Hydrophobic side chains and carboxylates sit close together on this site, so a binder has to cover the greasy part without stranding charged groups away from water. The target was a DUF2007 domain-containing protein from unclassified Chloroflexota, and the binder an antibody Fv, numbered sequentially along each chain. Every structure and binding effect here was predicted, and nothing was measured.

Target: MARDWVVVRVAPDQLIAEMWVDLLRQEGVPALIKPSDAVSFMGTSALSCRVLVPQERLEEAEALLADQFGDDEATAP

Starting Fv: VH: EVQLVESGGGLVQPGGSLRLSCAASGFTVKYNYIHWVRQAPGKGLEWVASILSFSSSTYYADSVKGRFTISADTSKNTAYLQMNSLRAEDTAVYYCAREKSPDPYRPALAYWGQGTLVTVSS VL: DIQMTQSPSSLSASVGDRVTITCRASQSIDDNLAWYQQKPGKAPKLLIYSASKLQSGVPSRFSGSRSGTDFTLTISSLQPEDFATYYCQQTYSTPWTFGEGTKVEIK

Modelled complex:
Amino acid sequence: MARDWVVVRVAPDQLIAEMWVDLLRQEGVPALIKPSDAVSFMGTSALSCRVLVPQERLEEAEALLADQFGDDEATAP
Amino acid sequence: EVQLVESGGGLVQPGGSLRLSCAASGFTVKYNYIHWVRQAPGKGLEWVASILSFSSSTYYADSVKGRFTISADTSKNTAYLQMNSLRAEDTAVYYCAREKSPDPYRPALAYWGQGTLVTVSS
Amino acid sequence: DIQMTQSPSSLSASVGDRVTITCRASQSIDDNLAWYQQKPGKAPKLLIYSASKLQSGVPSRFSGSRSGTDFTLTISSLQPEDFATYYCQQTYSTPWTFGEGTKVEIK
């Protein structure tokens, strides 16, 4: 019965990741923060953080984050 | 619908105090920076203070440090600006504003209240 | 602190004119610049964020561009509702600072 954890979003820093996790946990969605490898986007290395949720909660988690924080930047119309 | 409504402005003597309120609806103050921006009559815009309640982070312009205190009550979804030791140069319309999103790639003040007038005069 | 030098302080133009307003940052701010429109008695309205990105609901006649520390707001064909005061703002670091404003008046 091992739960598969999947990335719901990649936060640009730990503060943003903590806000996302706070919202998800308040809504009853388990969430974890896992530091990413340093990834250069926009020409700088950042300490980005992956936010993970159980696979079965992925759609719910994405909807909660989109409602409070907007869509993921890459998919905004 | 995101709305911000300022209140608490008025006439006050130099050295006096006022507390401004910024009532927010359509979003959660806890997760969003709230900014105060002021505009003296006939003049431009000046950033005053900012708060992010989630991390208890506050920021102030040098012109108001030590005199103004920004705070929030997340249970009332409201931010406040406590203004003490008021001076004539603090006379302005005070706006509260929210950024477009907490996304670090899109910092801009997309949502503004209608403003509240503070007049500091003898 | 980062100073934003905005020019001109005012200009007169006719409906249909191309209008250009500039801001210069006193240091590099990358693309961290916003443009606002303000009409008398009203709060500012966001037009452009991240130097060149158009805010939702803003007409496409508005555009922004950057060259180094020089930023430009362009109105390709001025409309009657565009007579207002325009401000730039750097969003790179606190204290967030605004340009002095540019009043666009009817000729």
């Amino acid at each position: 019965m091992a739960r598969d954890w999947v990335v719901v979003r990649v936060a640009p820093d730990q503060l943003i990741a903590e806000m996302w996790v706070d919202l998800l946990r308040q809504e009853g969605v388990p969430a974890l923060i896992k530091p990413s490898d340093a990834v250069s986007f926009m020409g700088t290395s950042a300490l980005s953080c992956r936010v993970l949720v159980p696979q079965e909660r992925l759609e719910e988690a994405e909807a909660l984050l989109a409602d409070q924080f907007g869509d993921d930047e890459a998919t905004a119309p | 619908e995101v709305q911000l409504v300022e209140s608490g402005g008025g006439l006050v003597q130099p050295g006096g105090s006022l507390r401004l309120s910024c009532a927010a609806s359509g979003f959660t103050v806890k997760y969003n920076y709230i900014h105060w921006v002021r505009q003296a009559p006939g003049k431009g815009l000046e950033w005053v203070a900012s708060i992010l309640s989630f991390s208890s982070s506050t920021y102030y312009a040098d012109s108001v440090k030590g005199r103004f205190t920004i705070s929030a009550d997340t249970s009332k979804n409201t931010a406040y600006l406590q203004m003490n030791s008021l001076r004539a140069e603090d006379t302005a319309v005070y706006y509260c504003a929210r950024e477009k999103s907490p996304d670090p790639y899109r910092p801009a003040l997309a949502y503004w209240g209608q403003g509240t007038l503070v007049t500091v005069s003898s | 602190d980062i100073q934003m030098t905005q020019s001109p302080s005012s200009l007169s133009a006719s409906v249909g004119d191309r209008v250009t307003i500039t801001c210069r940052a006193s240091q590099s701010i990358d693309d961290n610049l916003a443009w606002y429109q303000q009409k008398p008695g009203k709060a500012p309205k966001l037009l452009i964020y991240s130097a060149s990105k158009l805010q939702s609901g803003v007409p496409s006649r508005f555009s922004g561009s950057r060259s180094g520390t020089d930023f430009t707001l362009t109105i390709s064909s001025l409309q009657p509702e565009d007579f207002a005061t325009y401000y730039c703002q750097q969003t790179y670091s606190t204290p967030w600072t605004f340009g002095e404003g540019t009043k666009v008046e009817i000729k």

Initially, heavy-chain Tyr31 lay against target Met19, Asp22, Leu23, Gln68 and Phe69, hydrogen bonding to Asp22 and Gln26. Heavy-chain Phe54 covered the target helix at Leu15, Glu18, Met19 and Asp22. This design was the first reference, meaning the best so far, on which each mutant was built and judged.

What swapping heavy-chain Lys30 to Tyr, Tyr105 to Gly and Arg106 to Glu did to predicted binding was weaken it greatly. Lys30, in CDR-H1, had formed a salt bridge with target Asp22, which tyrosine cannot do. The other two had no steady contacts. The mutant could not be placed confidently, so the blame stayed unassigned.

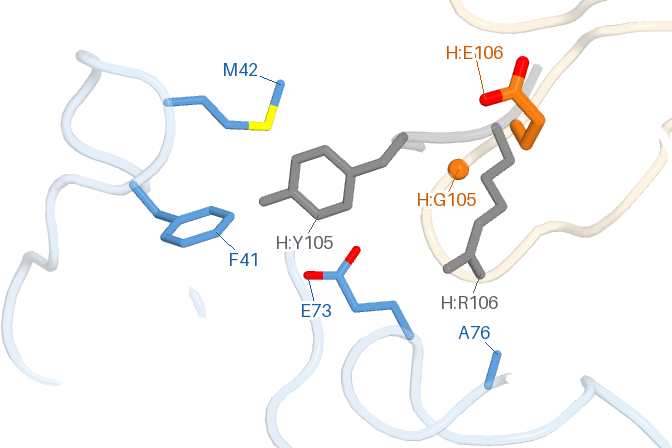
Heavy-chain Tyr105 to Gly and Arg106 to Glu, overlaid on the earlier pose near target Phe41, Met42 and Glu73, with old side chains gray, new ones orange and target residues blue. These views use one predicted model apiece and draw its polar contacts as dashes; the text goes by what most predictions agree on, which may be fewer bonds.

Owing to heavy-chain Leu52 to Ile and Phe54 to Leu, the modelled complex weakened sharply. Both CDR-H2 residues had rested on target Met19, and no reliable pose remained. The swaps preserved hydrophobicity, so shape may have mattered, including Phe54's flat ring.

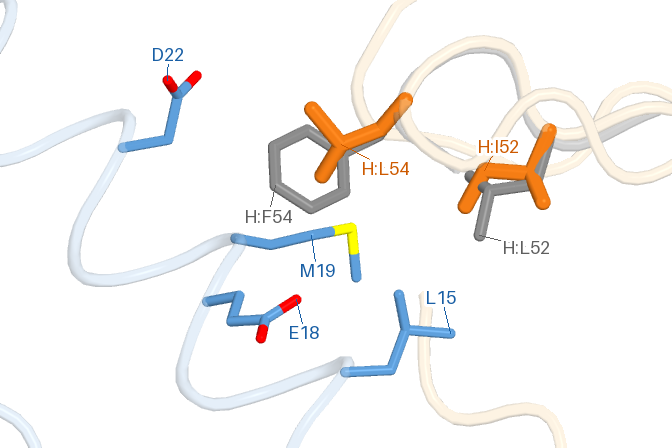
Heavy-chain Leu52 to Ile and Phe54 to Leu, overlaid on the earlier pose beside target Leu15, Glu18, Met19 and Asp22.

Heavy-chain Thr28 to Arg and Tyr111 to Arg, with light-chain Ser56 to Ala, improved predicted affinity and became the reference. Thr28 had hydrogen bonded to target Gln68, whereas Arg28 leaned on it and reached Gln26 and Glu27. Previously without steady contacts, position 111 now paired with target Asp72, and position 56 touched Glu73. The pose shifted, and heavy-chain Lys100 met target Asp71. Charge complementarity probably helped, though no swap was isolated.

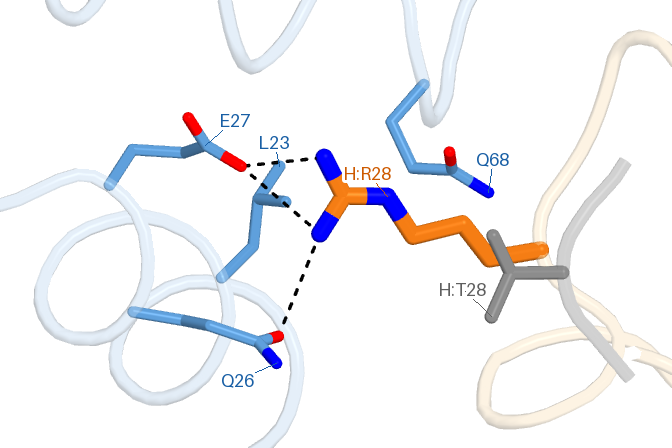
Heavy-chain Thr28 to Arg with target Leu23, Gln26, Glu27 and Gln68.

What heavy-chain Tyr31 to Gln and Lys100 to Ser did was severely weaken predicted binding. Glutamine lacks the ring that had covered target Met19, Leu23 and Phe69, and serine cannot make the salt bridge to Asp71. Either loss might explain why no trustworthy pose emerged.

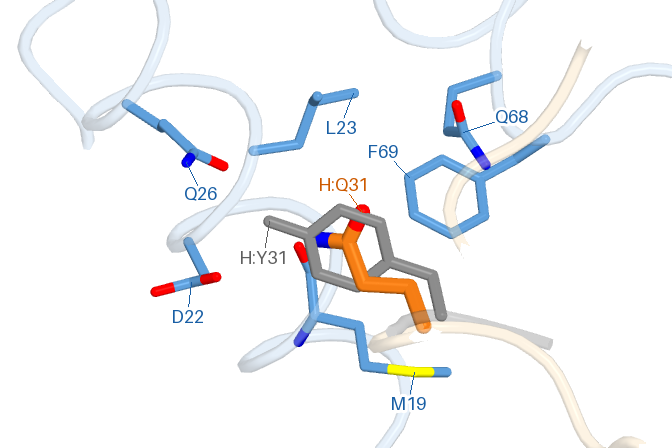
Heavy-chain Tyr31 to Gln, overlaid on the earlier pose among target Met19, Asp22, Leu23 and Phe69.

With heavy-chain Asp103 to Tyr, the modelled complex stayed about as strong, and the reference stood. This CDR-H3 residue had touched target Pro12 and Trp20, and tyrosine added Ile16. However, heavy-chain Pro102 lost Ile16 and Leu52 lost Met19, perhaps cancelling the gain.

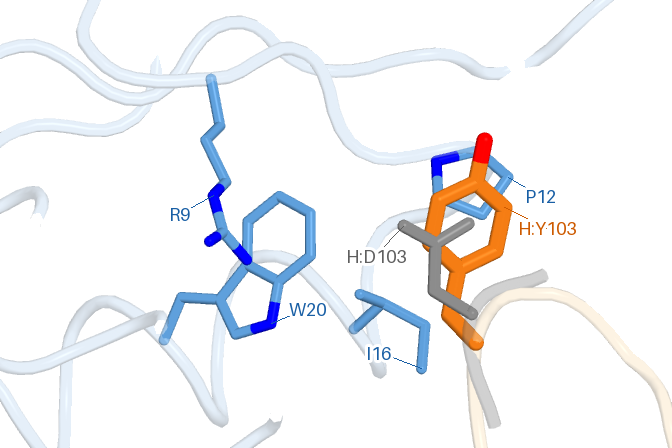
Heavy-chain Asp103 to Tyr with target Pro12, Ile16 and Trp20.

Heavy-chain Phe27 to Arg raised predicted affinity and was carried forward. The phenylalanine had only grazed target Gln68. Arginine lay against it, hydrogen bonded to the backbone of Asp67 and Gly70, and formed a salt bridge with Asp72. A positive hydrogen-bond donor plausibly suited this spot, where a helix ends and an acidic tail begins.

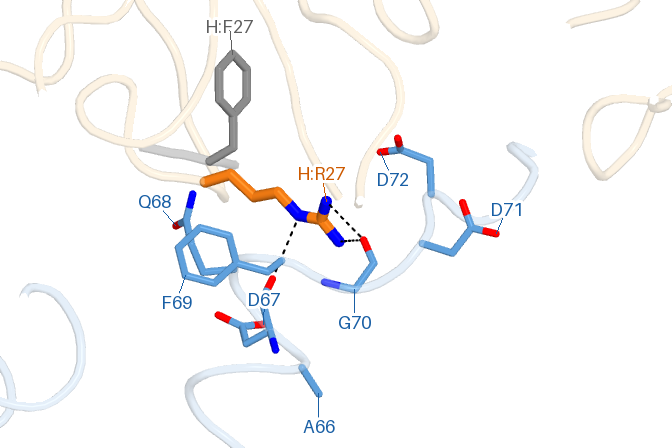
Heavy-chain Phe27 to Arg with target Asp67, Gln68, Gly70 and Asp72.

What heavy-chain Arg27 to Phe, Lys30 to Arg and Arg111 to Tyr did to computed binding was cut it drastically. Arg30 kept the bridge to target Asp22, but the restored aromatics held nothing steadily, giving up Arg27's network and Arg111's contacts with Asp72 and Glu73. The pose moved, and heavy-chain Arg98 also lost Asp72. Releasing the tail was the likely cost.

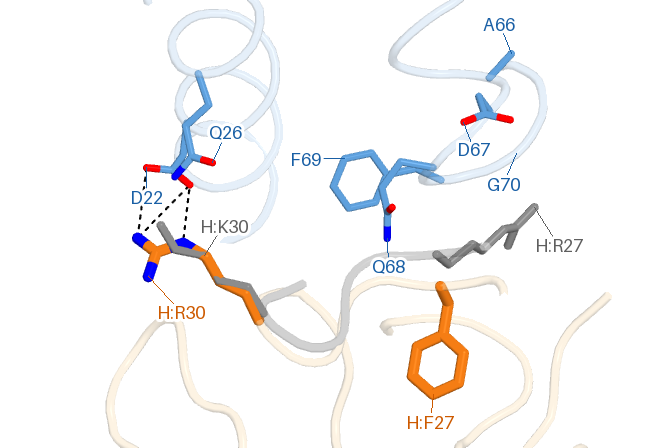
Heavy-chain Arg27 to Phe and Lys30 to Arg with target Asp22, Asp67, Gln68 and Gly70.

Owing to heavy-chain Arg27 to Phe and Tyr105 to Asn, the predicted complex became much weaker. Phe27 again merely brushed target Gln68. Tyr105 had by now settled on target Asp13, Leu15 and Ile16, hydrogen bonding to Asp13, and asparagine kept none of that. Losing Arg27 probably contributed, given its benefit alone.

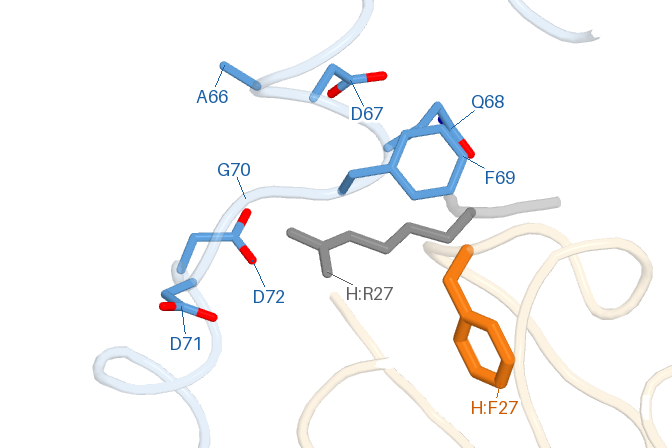
Heavy-chain Arg27 to Phe with target Asp67, Gln68, Gly70 and Asp72.

Heavy-chain Tyr31 to Trp, Phe54 to Tyr and Ser55 to Tyr lowered predicted affinity steeply. Trp31 kept the packing but lost the hydrogen bonds to target Asp22 and the Leu23 backbone. Tyr54 bonded to Asp22 but left Leu15 and Glu18, which Tyr55 picked up. Heavy-chain Arg28 also lost target Gln26 and Glu27. The added bulk apparently cost more than its new contacts repaid.

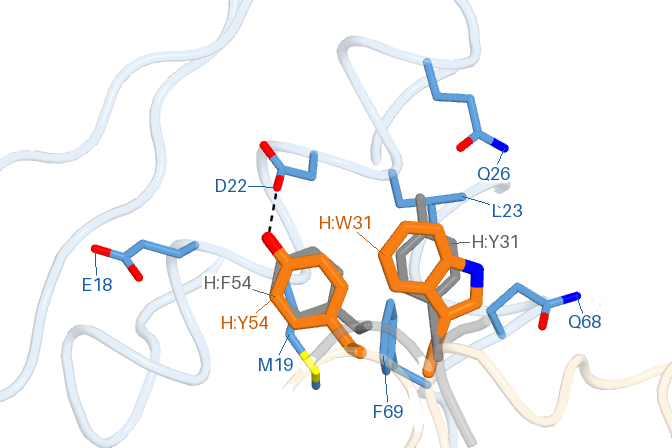
Heavy-chain Tyr31 to Trp and Phe54 to Tyr with target Glu18, Met19, Asp22 and Leu23.

What heavy-chain Arg28 to Trp and Tyr31 to Asn did was leave predicted binding far weaker. No dependable pose was found. The pair removed both the charge facing target Glu27 and the ring over Met19, Leu23 and Phe69, and either could have mattered.

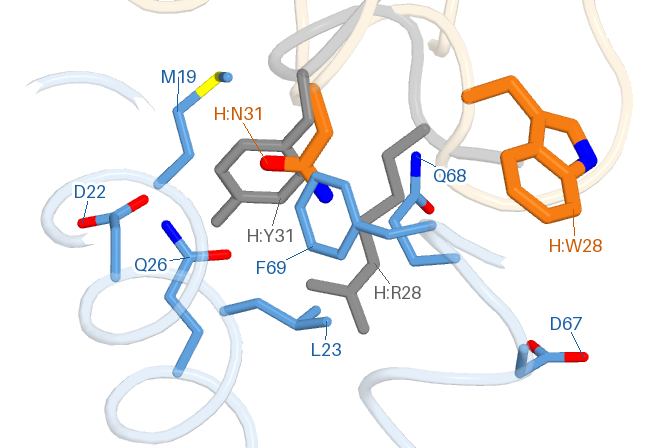
Heavy-chain Arg28 to Trp and Tyr31 to Asn, overlaid on the earlier pose near target Met19, Leu23, Gln68 and Phe69.

Owing to heavy-chain Asn32 to His and Tyr105 to Lys, the modelled complex strengthened, giving a new reference. Asn32 had scarcely reached target Gln68, while histidine bonded to its backbone and rested against Phe69. Heavy-chain Gly26 also gained a bond to Gln68. Lys105 gave up the tyrosine's contacts, so those were evidently dispensable here. Histidine's polar ring may have supplied the gain, but so might lysine's charge near an acidic target.

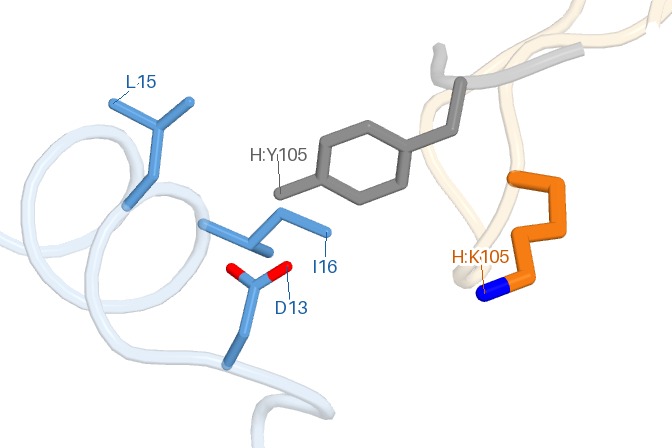
Heavy-chain Tyr105 to Lys with target Asp13, Leu15 and Ile16.

Heavy-chain Tyr31 to Arg, on its own, greatly reduced predicted affinity, and no convincing pose survived. Positive charge was therefore not welcome everywhere, even beside target Asp22. Considering the Gln, Asn and Trp mutants too, this position seemed to need both tyrosine's ring and its hydrogen bonding.

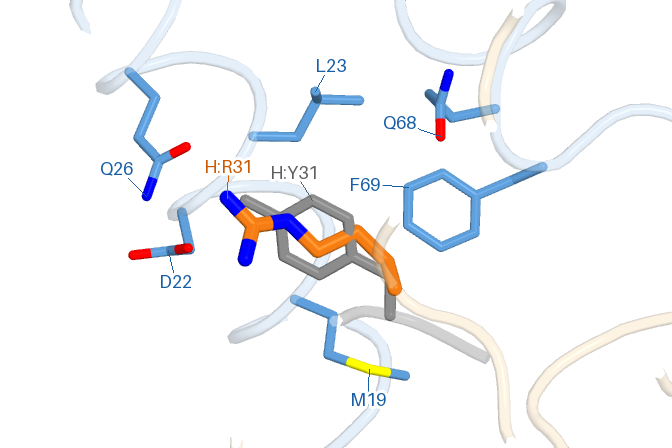
Heavy-chain Tyr31 to Arg, overlaid on the earlier pose among target Met19, Asp22, Leu23 and Phe69.

What heavy-chain Arg27 to Phe, Arg28 to Asn and Arg106 to Tyr did to expected binding was weaken it substantially. Phe27 lost the arginine's network, and Asn28 kept a backbone bond to target Gln68 but no bridge to Glu27. Position 106 had no steady contact either way, so the CDR-H1 losses were the likelier cause.

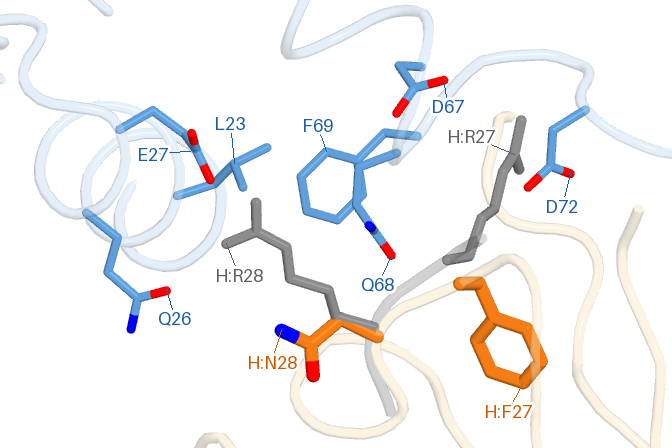
Heavy-chain Arg27 to Phe and Arg28 to Asn with target Glu27, Asp67, Gln68 and Asp72.

With heavy-chain Asp103 to Ser and light-chain Asn32 to Asp, the computed complex held much as before, and neither swap was kept. Asp103 no longer had a steady contact, and serine only skimmed target Ile16. The CDR-L1 position stayed clear of the interface, so there was probably little to gain or lose.

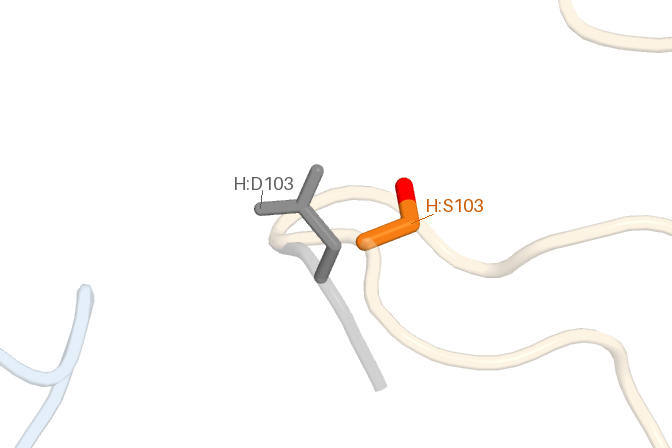
Heavy-chain Asp103 to Ser, with no target residue close enough to draw.

Heavy-chain Asp103 to Ser, with light-chain Ser93 to Thr and Trp96 to Arg, left predicted affinity roughly unchanged, so the reference remained. Ser103 now touched target Pro12, Ile16 and Trp20, while neither CDR-L3 position engaged the target. Light-chain Gln55 and Ala56 lost contacts with the tail, possibly offsetting any benefit.

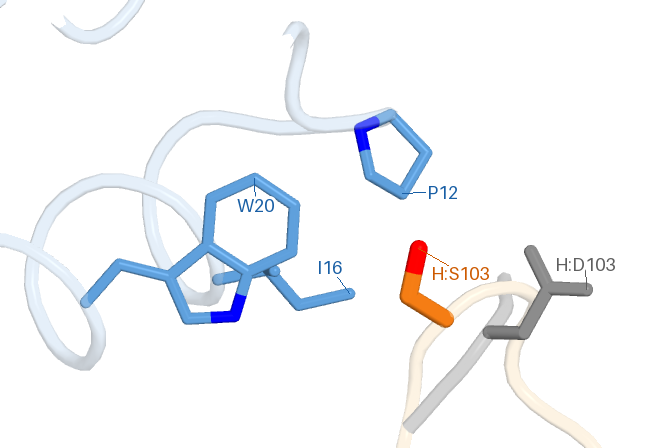
Heavy-chain Asp103 to Ser with target Pro12, Ile16 and Trp20.

The best design combined heavy-chain Phe27 to Arg, Thr28 to Arg, Asn32 to His, Tyr105 to Lys and Tyr111 to Arg with light-chain Ser56 to Ala. It was predicted to bind far better than the start, with a confidently modelled interface.

Final Fv: VH: EVQLVESGGGLVQPGGSLRLSCAASGRRVKYHYIHWVRQAPGKGLEWVASILSFSSSTYYADSVKGRFTISADTSKNTAYLQMNSLRAEDTAVYYCAREKSPDPKRPALARWGQGTLVTVSS VL: DIQMTQSPSSLSASVGDRVTITCRASQSIDDNLAWYQQKPGKAPKLLIYSASKLQAGVPSRFSGSRSGTDFTLTISSLQPEDFATYYCQQTYSTPWTFGEGTKVEIK

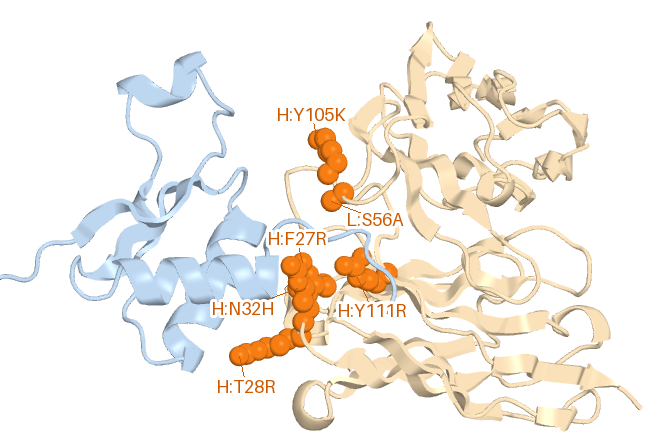
The final complex, with the target pale blue, the binder pale orange and side chains differing from the start as orange spheres.

Overall, the predictions favored an aromatic core ringed by positive charge. At the core, heavy-chain Tyr31 covered target Met19, Leu23 and Phe69 while bonding to Asp22, flanked by Phe54 on the helix and His32 on Phe69. Around it, heavy-chain Arg27 and Arg98 paired with target Asp72, Arg28 with Glu27, and Lys30 with Asp22. Heavy-chain Arg111 and light-chain Gln55 and Ala56 held the tail's backbone.

The clearest single-swap evidence supported arginine at heavy-chain 27 and tyrosine over arginine at 31, while extra packing at 103 bought nothing. The predictions argued against replacing Tyr31, stripping positive charge from CDR-H1, or reshaping CDR-H2, although most of those changes were tried only in combination.